# Side-chain changes in a minibinder for hygromycin-B 4-O-kinase

The starting design is a 63-residue minibinder that lays two helices against hygromycin-B 4-O-kinase from Dermacoccaceae. All structures and binding effects described here are computational predictions, with no experimental measurement behind them.

Target: MELTQATDWLSGHYADVRNVRPVHPGAWSTPYFFEARLDGADRDLVARFGPHLDDFAKDALASGWSSAQLPVPQVHALFRAGDGFGVVSARHPGRFLEELDADDWSRTLPAVFAALDRLRQVPLRTDLPATVTVQPGLDVGLDPGQLGLDTSWHDWLTGLSDDPAERGGGWSAPLAASPTGDRSFHAAMDLLATLSDGLEPPRSFVHSDLINRNVTVAADGTLSAVFDWGCLFAGDYLYDVAWLEFWAPWHPGLSGLDIRGAARAHFGPTDPAVDVFDERMRLCAVHIGLCHLAYNAYVGKPGEIAACDRRLAQYDARAR

Starting design: MSLKREDGEKMTDEERIKEFIEYPLPLYKWEFKQEGMTDEEIMKELLELAKEWLEYAKENGYI

The binder's first helix crosses the target's Pro249, Trp250 and the helix running through Pro302, Ala307 and Arg310. Its second helix reaches the target's Ala177, Ser178 and Pro179. Every mutation is made in the binder, and each mutant is built from and compared with the best design so far.

## 1. Pro24 to Ser

Pro24, in the first helix, only grazes the target's Gly303 and Ala307. With serine there, the mutant is a poorer predicted binder. It has no reliable bound position, so contacts cannot explain the loss, though proline's rigid ring may help shape this helix.

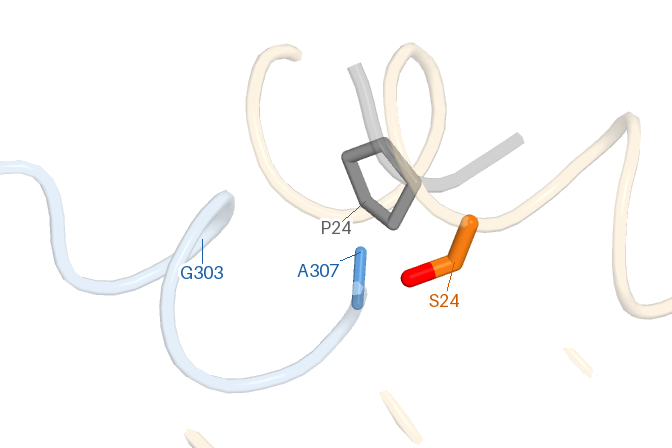
Pro24 to Ser near target Gly303 and Ala307, with the old side chain gray, the new one orange and target residues blue. The close-ups each come from a single predicted structure, whose polar contacts are dashed; the text counts only contacts that most of the models share.

## 2. Phe32 to Leu and Tyr56 to Thr

Phe32 brushes the target's Arg310. Tyr56, in the second helix, hydrogen-bonds to the backbone of target Pro174 and rests against Ala177, Ser178, Pro179 and Pro302. The predicted effect is strongly negative, and the placement becomes uncertain. Two aromatic rings disappear together, so neither mutation can be blamed alone.

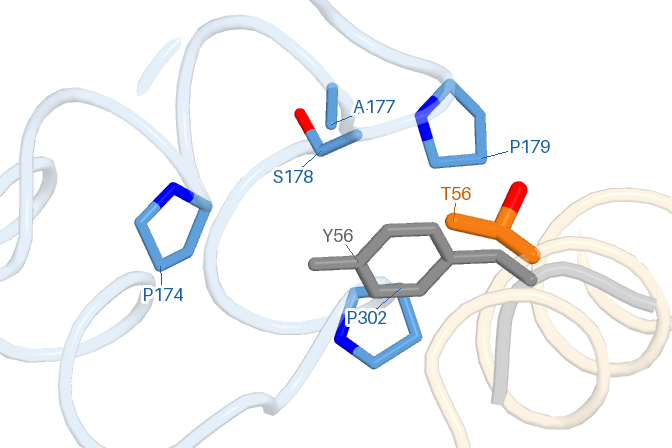
Tyr56 to Thr, laid onto the earlier pose, with target Pro174, Ala177, Pro179 and Pro302.

## 3. Phe20 to Lys and Trp53 to Leu

Phe20 and Trp53 approach the target's Pro302 from different helices, and Trp53 also covers Pro179, Gly303 and Ala306. This mutant is predicted to bind much more weakly, with no dependable pose. A charged lysine and a smaller leucine probably cover this nonpolar patch poorly, although their effects are not separated.

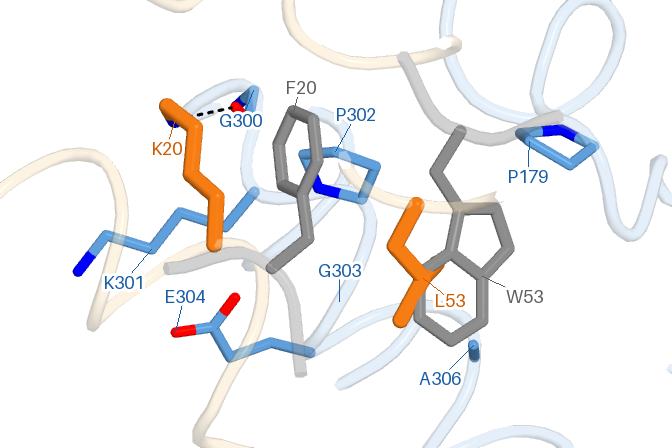
Phe20 to Lys and Trp53 to Leu around target Pro179, Pro302, Gly303 and Ala306.

## 4. Tyr23 to Lys and Glu31 to His

Tyr23 makes a backbone hydrogen bond with the target's Trp250 and lies against it, Glu304 and Ala307. Glu31 forms a salt bridge with target Arg310. The result is a far poorer predicted binder, whose position is unresolved. Losing the ring, the negative charge or both could be responsible.

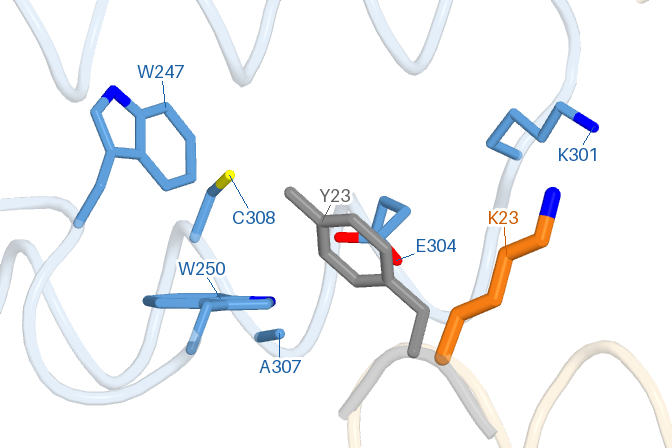
Tyr23 to Lys near target Trp250, Glu304 and Ala307.

## 5. Glu31 to Arg

Here the salt-bridge partner of target Arg310 changes alone. The predicted effect is large and negative. No trustworthy pose emerges, but charge offers a likely reason: a positive side chain now faces Arg310, with the target's Arg311 close by, turning attraction into repulsion.

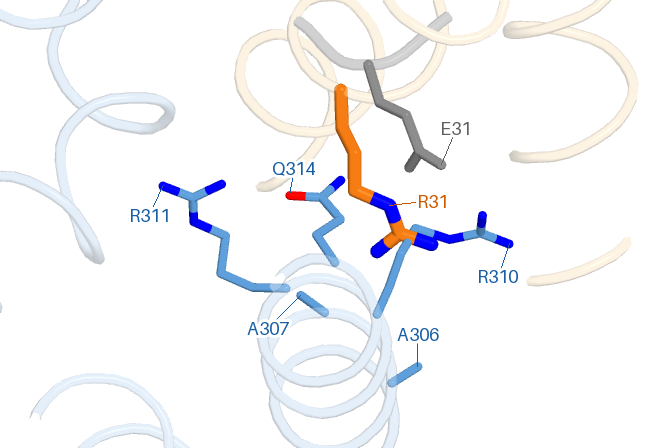
Glu31 to Arg, laid onto the earlier pose, near target Arg310 and Arg311.

## 6. Tyr62 to Leu

Tyr62, in the binder's terminal loop, leans on the target's Gly300. Predicted binding is essentially unchanged. Leucine makes only faint contact with Gly300, and the binder's Tyr56 loses its hydrogen bond to target Pro174. Neither interaction seems to contribute much in this pose. The starting design remains the best design so far.

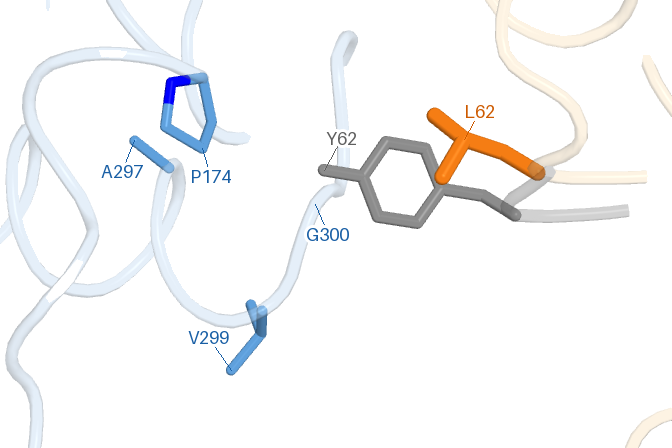
Tyr62 to Leu near target Pro174 and Gly300.

## 7. Tyr28 to Phe and Trp30 to Pro

In the first helix, Tyr28 lies along the target's Arg310 and hydrogen-bonds to it, while Trp30 sits against target Pro249. The mutant is predicted to bind far more weakly and cannot be placed with confidence. Proline is the likelier cause, since it removes a broad ring and a backbone hydrogen-bond donor from the helix, but the pair does not prove this.

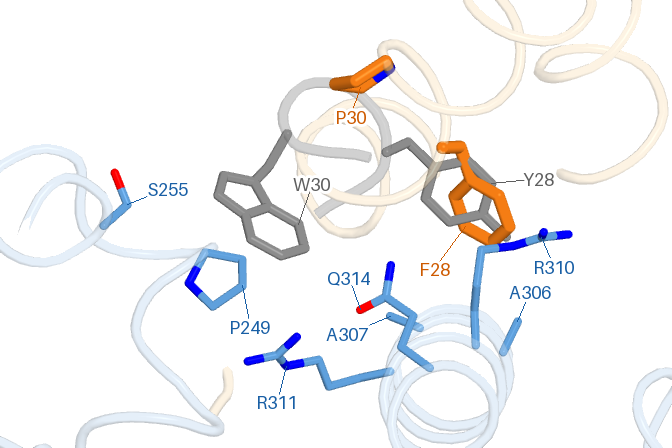
Tyr28 to Phe and Trp30 to Pro near target Pro249 and Arg310.

## 8. Leu27 to Tyr

Leu27 sits in the first helix amid the target's Pro249, Trp250, Ala307, Arg310 and Arg311. Tyrosine makes a much better predicted binder, and the mutation is carried forward.

The ring keeps all these neighbors, and the new residue hydrogen-bonds to target Gln314 and the backbone of Arg311. Tyrosine probably suits a site that offers both nonpolar surface and polar partners. Nearby, the binder's Pro24, Tyr28 and Trp30 gain contact with target Gly303, Ala307 and Gln314, respectively, while Tyr23 lets go of Trp250 and Ala307.

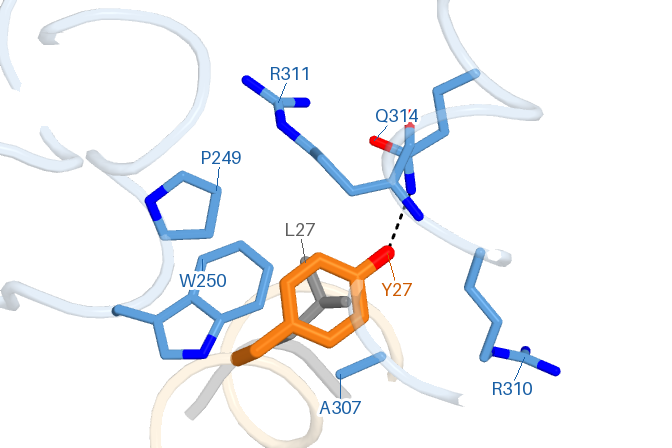
Leu27 to Tyr among target Pro249, Trp250, Ala307, Arg310, Arg311 and Gln314.

## 9. Tyr28 to Phe and Tyr56 to Ala

Tyr28 now rests on the target's Ala307 and Arg310 without a hydrogen bond. Tyr56 spans target Ala177 to Pro179 and Pro302, and bonds to the Pro174 backbone. The double mutant is predicted to bind more tightly, so both mutations join Tyr27 in the best design so far.

Phe28 keeps the same partners, whereas Ala56 touches only Pro179, and the binder shifts. Its Ala57 reaches target Pro179 and its Phe20 gains Gly303 and Ala306, which Trp53 gives up. Removing bulk at position 56 may let the helices settle differently, but neither mutation can claim the gain alone. Tolerance of Phe28 here also strengthens the suspicion against proline in mutant 7.

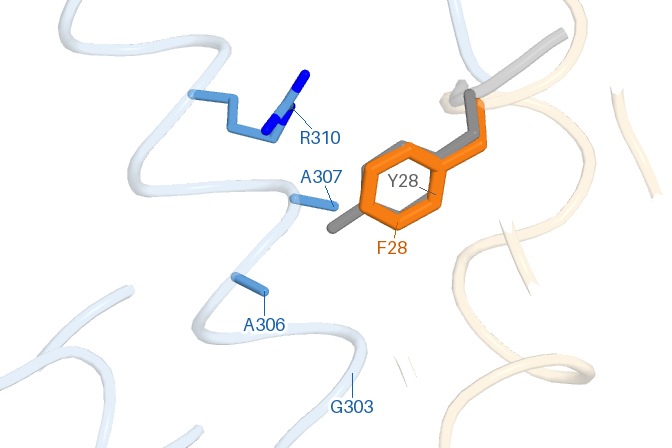
Tyr28 to Phe beside target Ala307 and Arg310.

## 10. Tyr27 to Phe and Phe28 to Ile

Tyr27 occupies the site between target Trp250 and Arg311 and hydrogen-bonds to Gln314, while Phe28 covers Ala307 and Arg310. Together the mutations have a strongly negative predicted effect. Phe27 stays in the site but lacks the hydroxyl for that bond, and both new residues lose Ala307. Either loss may matter, and a new hydrogen bond from the binder's Glu31 to Gln314 does not compensate.

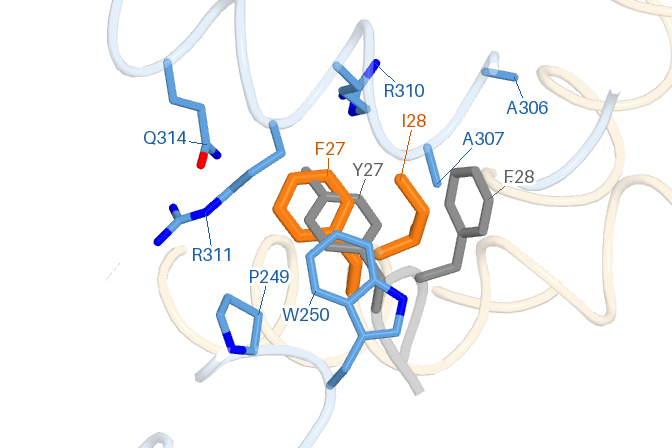
Tyr27 to Phe and Phe28 to Ile near target Trp250, Ala307, Arg310 and Gln314.

## 11. Asn60 to His and Tyr62 to Phe

Asn60, late in the second helix, skims the target's Ala177, Ser178 and Pro179, where Tyr62 now also rests. This mutant is a poorer predicted binder. His60 hydrogen-bonds to the Ala177 backbone, but Phe62 moves to target Gly300, and the binder's Phe20 loses Gly303 and Ala306. The added bond may not repay the lost packing.

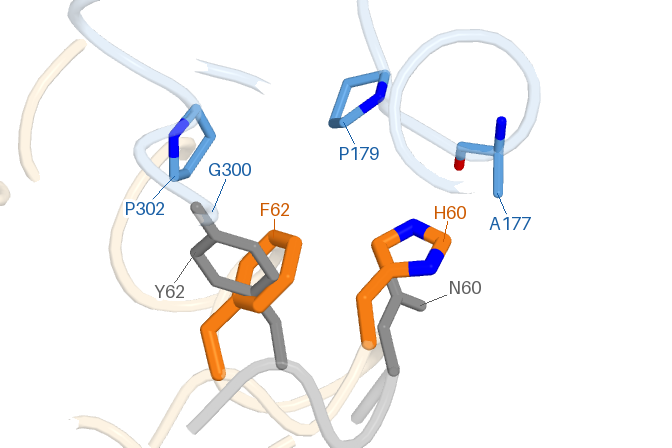
Asn60 to His and Tyr62 to Phe near target Ala177, Pro179 and Gly300, with the old binder laid onto the new pose.

## 12. Glu31 to Tyr and Tyr62 to Asp

Glu31 still pairs with the target's Arg310, and Tyr62 lies over Ala177 to Pro179. The mutant is predicted to bind much more weakly, and no convincing pose is found. As with histidine and arginine, position 31 loses its negative charge. Aspartate may also fit badly against the mostly nonpolar target patch, so the cause remains open.

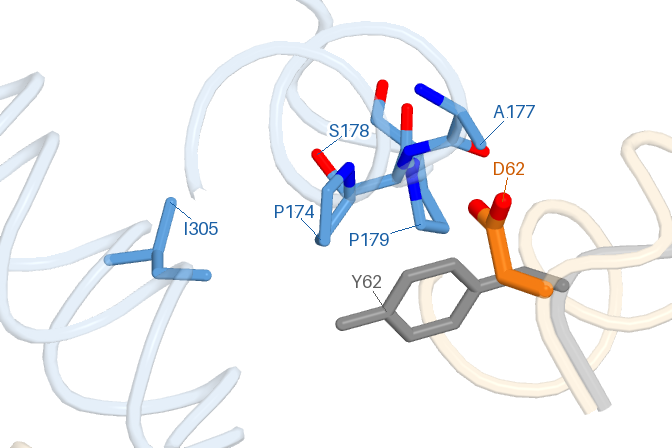
Tyr62 to Asp, laid onto the earlier pose, near target Ala177, Ser178 and Pro179.

## 13. Leu3 to Tyr

Leu3 lies in the binder's opening loop and has no lasting contact with the target. The predicted effect is negative. Tyr3 makes no steady contact either, so direct interactions do not explain the result. Elsewhere, the binder's Trp53 replaces Phe20 against target Gly303 and Ala306, and its Ala57 leaves Pro179.

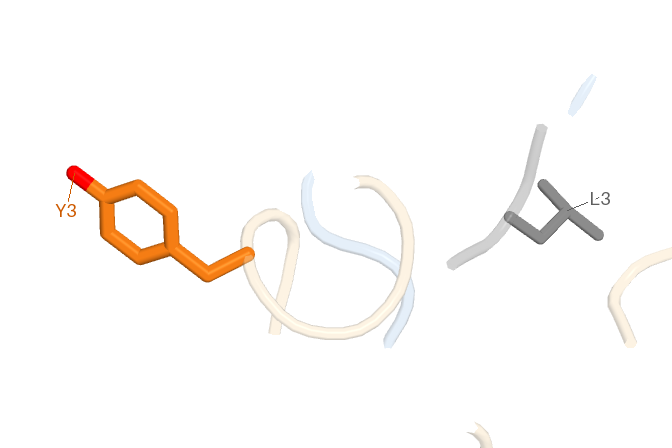
Leu3 to Tyr, with the old binder laid onto the new pose and no target residue close enough to draw.

## 14. Asn60 to His

Asn60, lightly touching target Ala177 to Pro179, now changes by itself. Histidine gives a poorer predicted binder. It settles against Ala177, but the binder's Ala56 and Ala57 lose target Pro179 and its Tyr62 loses Ser178. The larger side chain may prop the second helix away, which could also account for mutant 11.

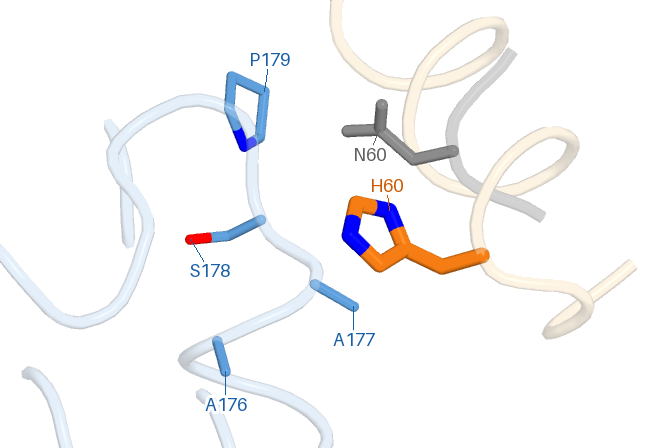
Asn60 to His beside target Ala177, Ser178 and Pro179.

## What this target wants from a binder

The best design overall is mutant 9, carrying Leu27 to Tyr, Tyr28 to Phe and Tyr56 to Ala. It is predicted to bind far more tightly than the starting design, with a confidently modelled interface.

Final design: MSLKREDGEKMTDEERIKEFIEYPLPYFKWEFKQEGMTDEEIMKELLELAKEWLEAAKENGYI

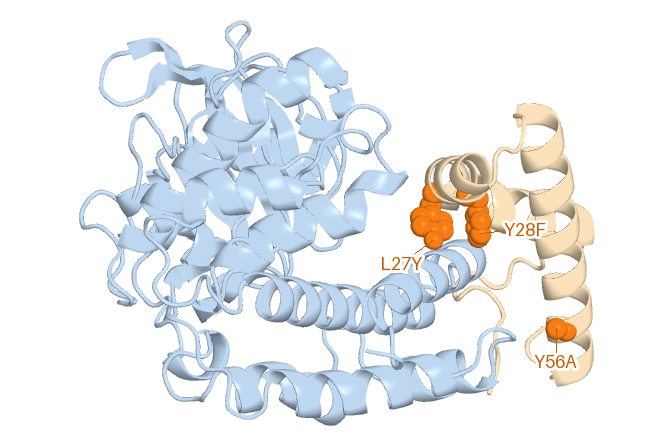
The final complex, with the target pale blue, the binder pale orange and side chains that differ from the start as orange spheres.

The predictions most clearly favor tyrosine at binder position 27, with its ring among target Pro249, Trp250, Ala307, Arg310 and Arg311 and a hydrogen bond to Gln314. They also favor a negative charge at 31, opposite Arg310, and proline at 24, beside Gly303. The binder's Glu19 adds a salt bridge to target Lys301, though this position was never varied.

Aromatic binder residues cover the surrounding target surface: Phe20 and Trp53 at Pro302, Tyr23 at Lys301 and Glu304, Phe28 at Ala307, and Trp30 at Pro249. Their support comes only from paired mutations, as does the case for a small alanine at 56 against target Pro179. Binder Ala57 and Tyr62 complete that patch.

The predictions argue against a positive charge at 31, serine at 24, histidine at 60 and tyrosine at 3, and, less directly, against proline at 30 or stripping the rings around target Pro302.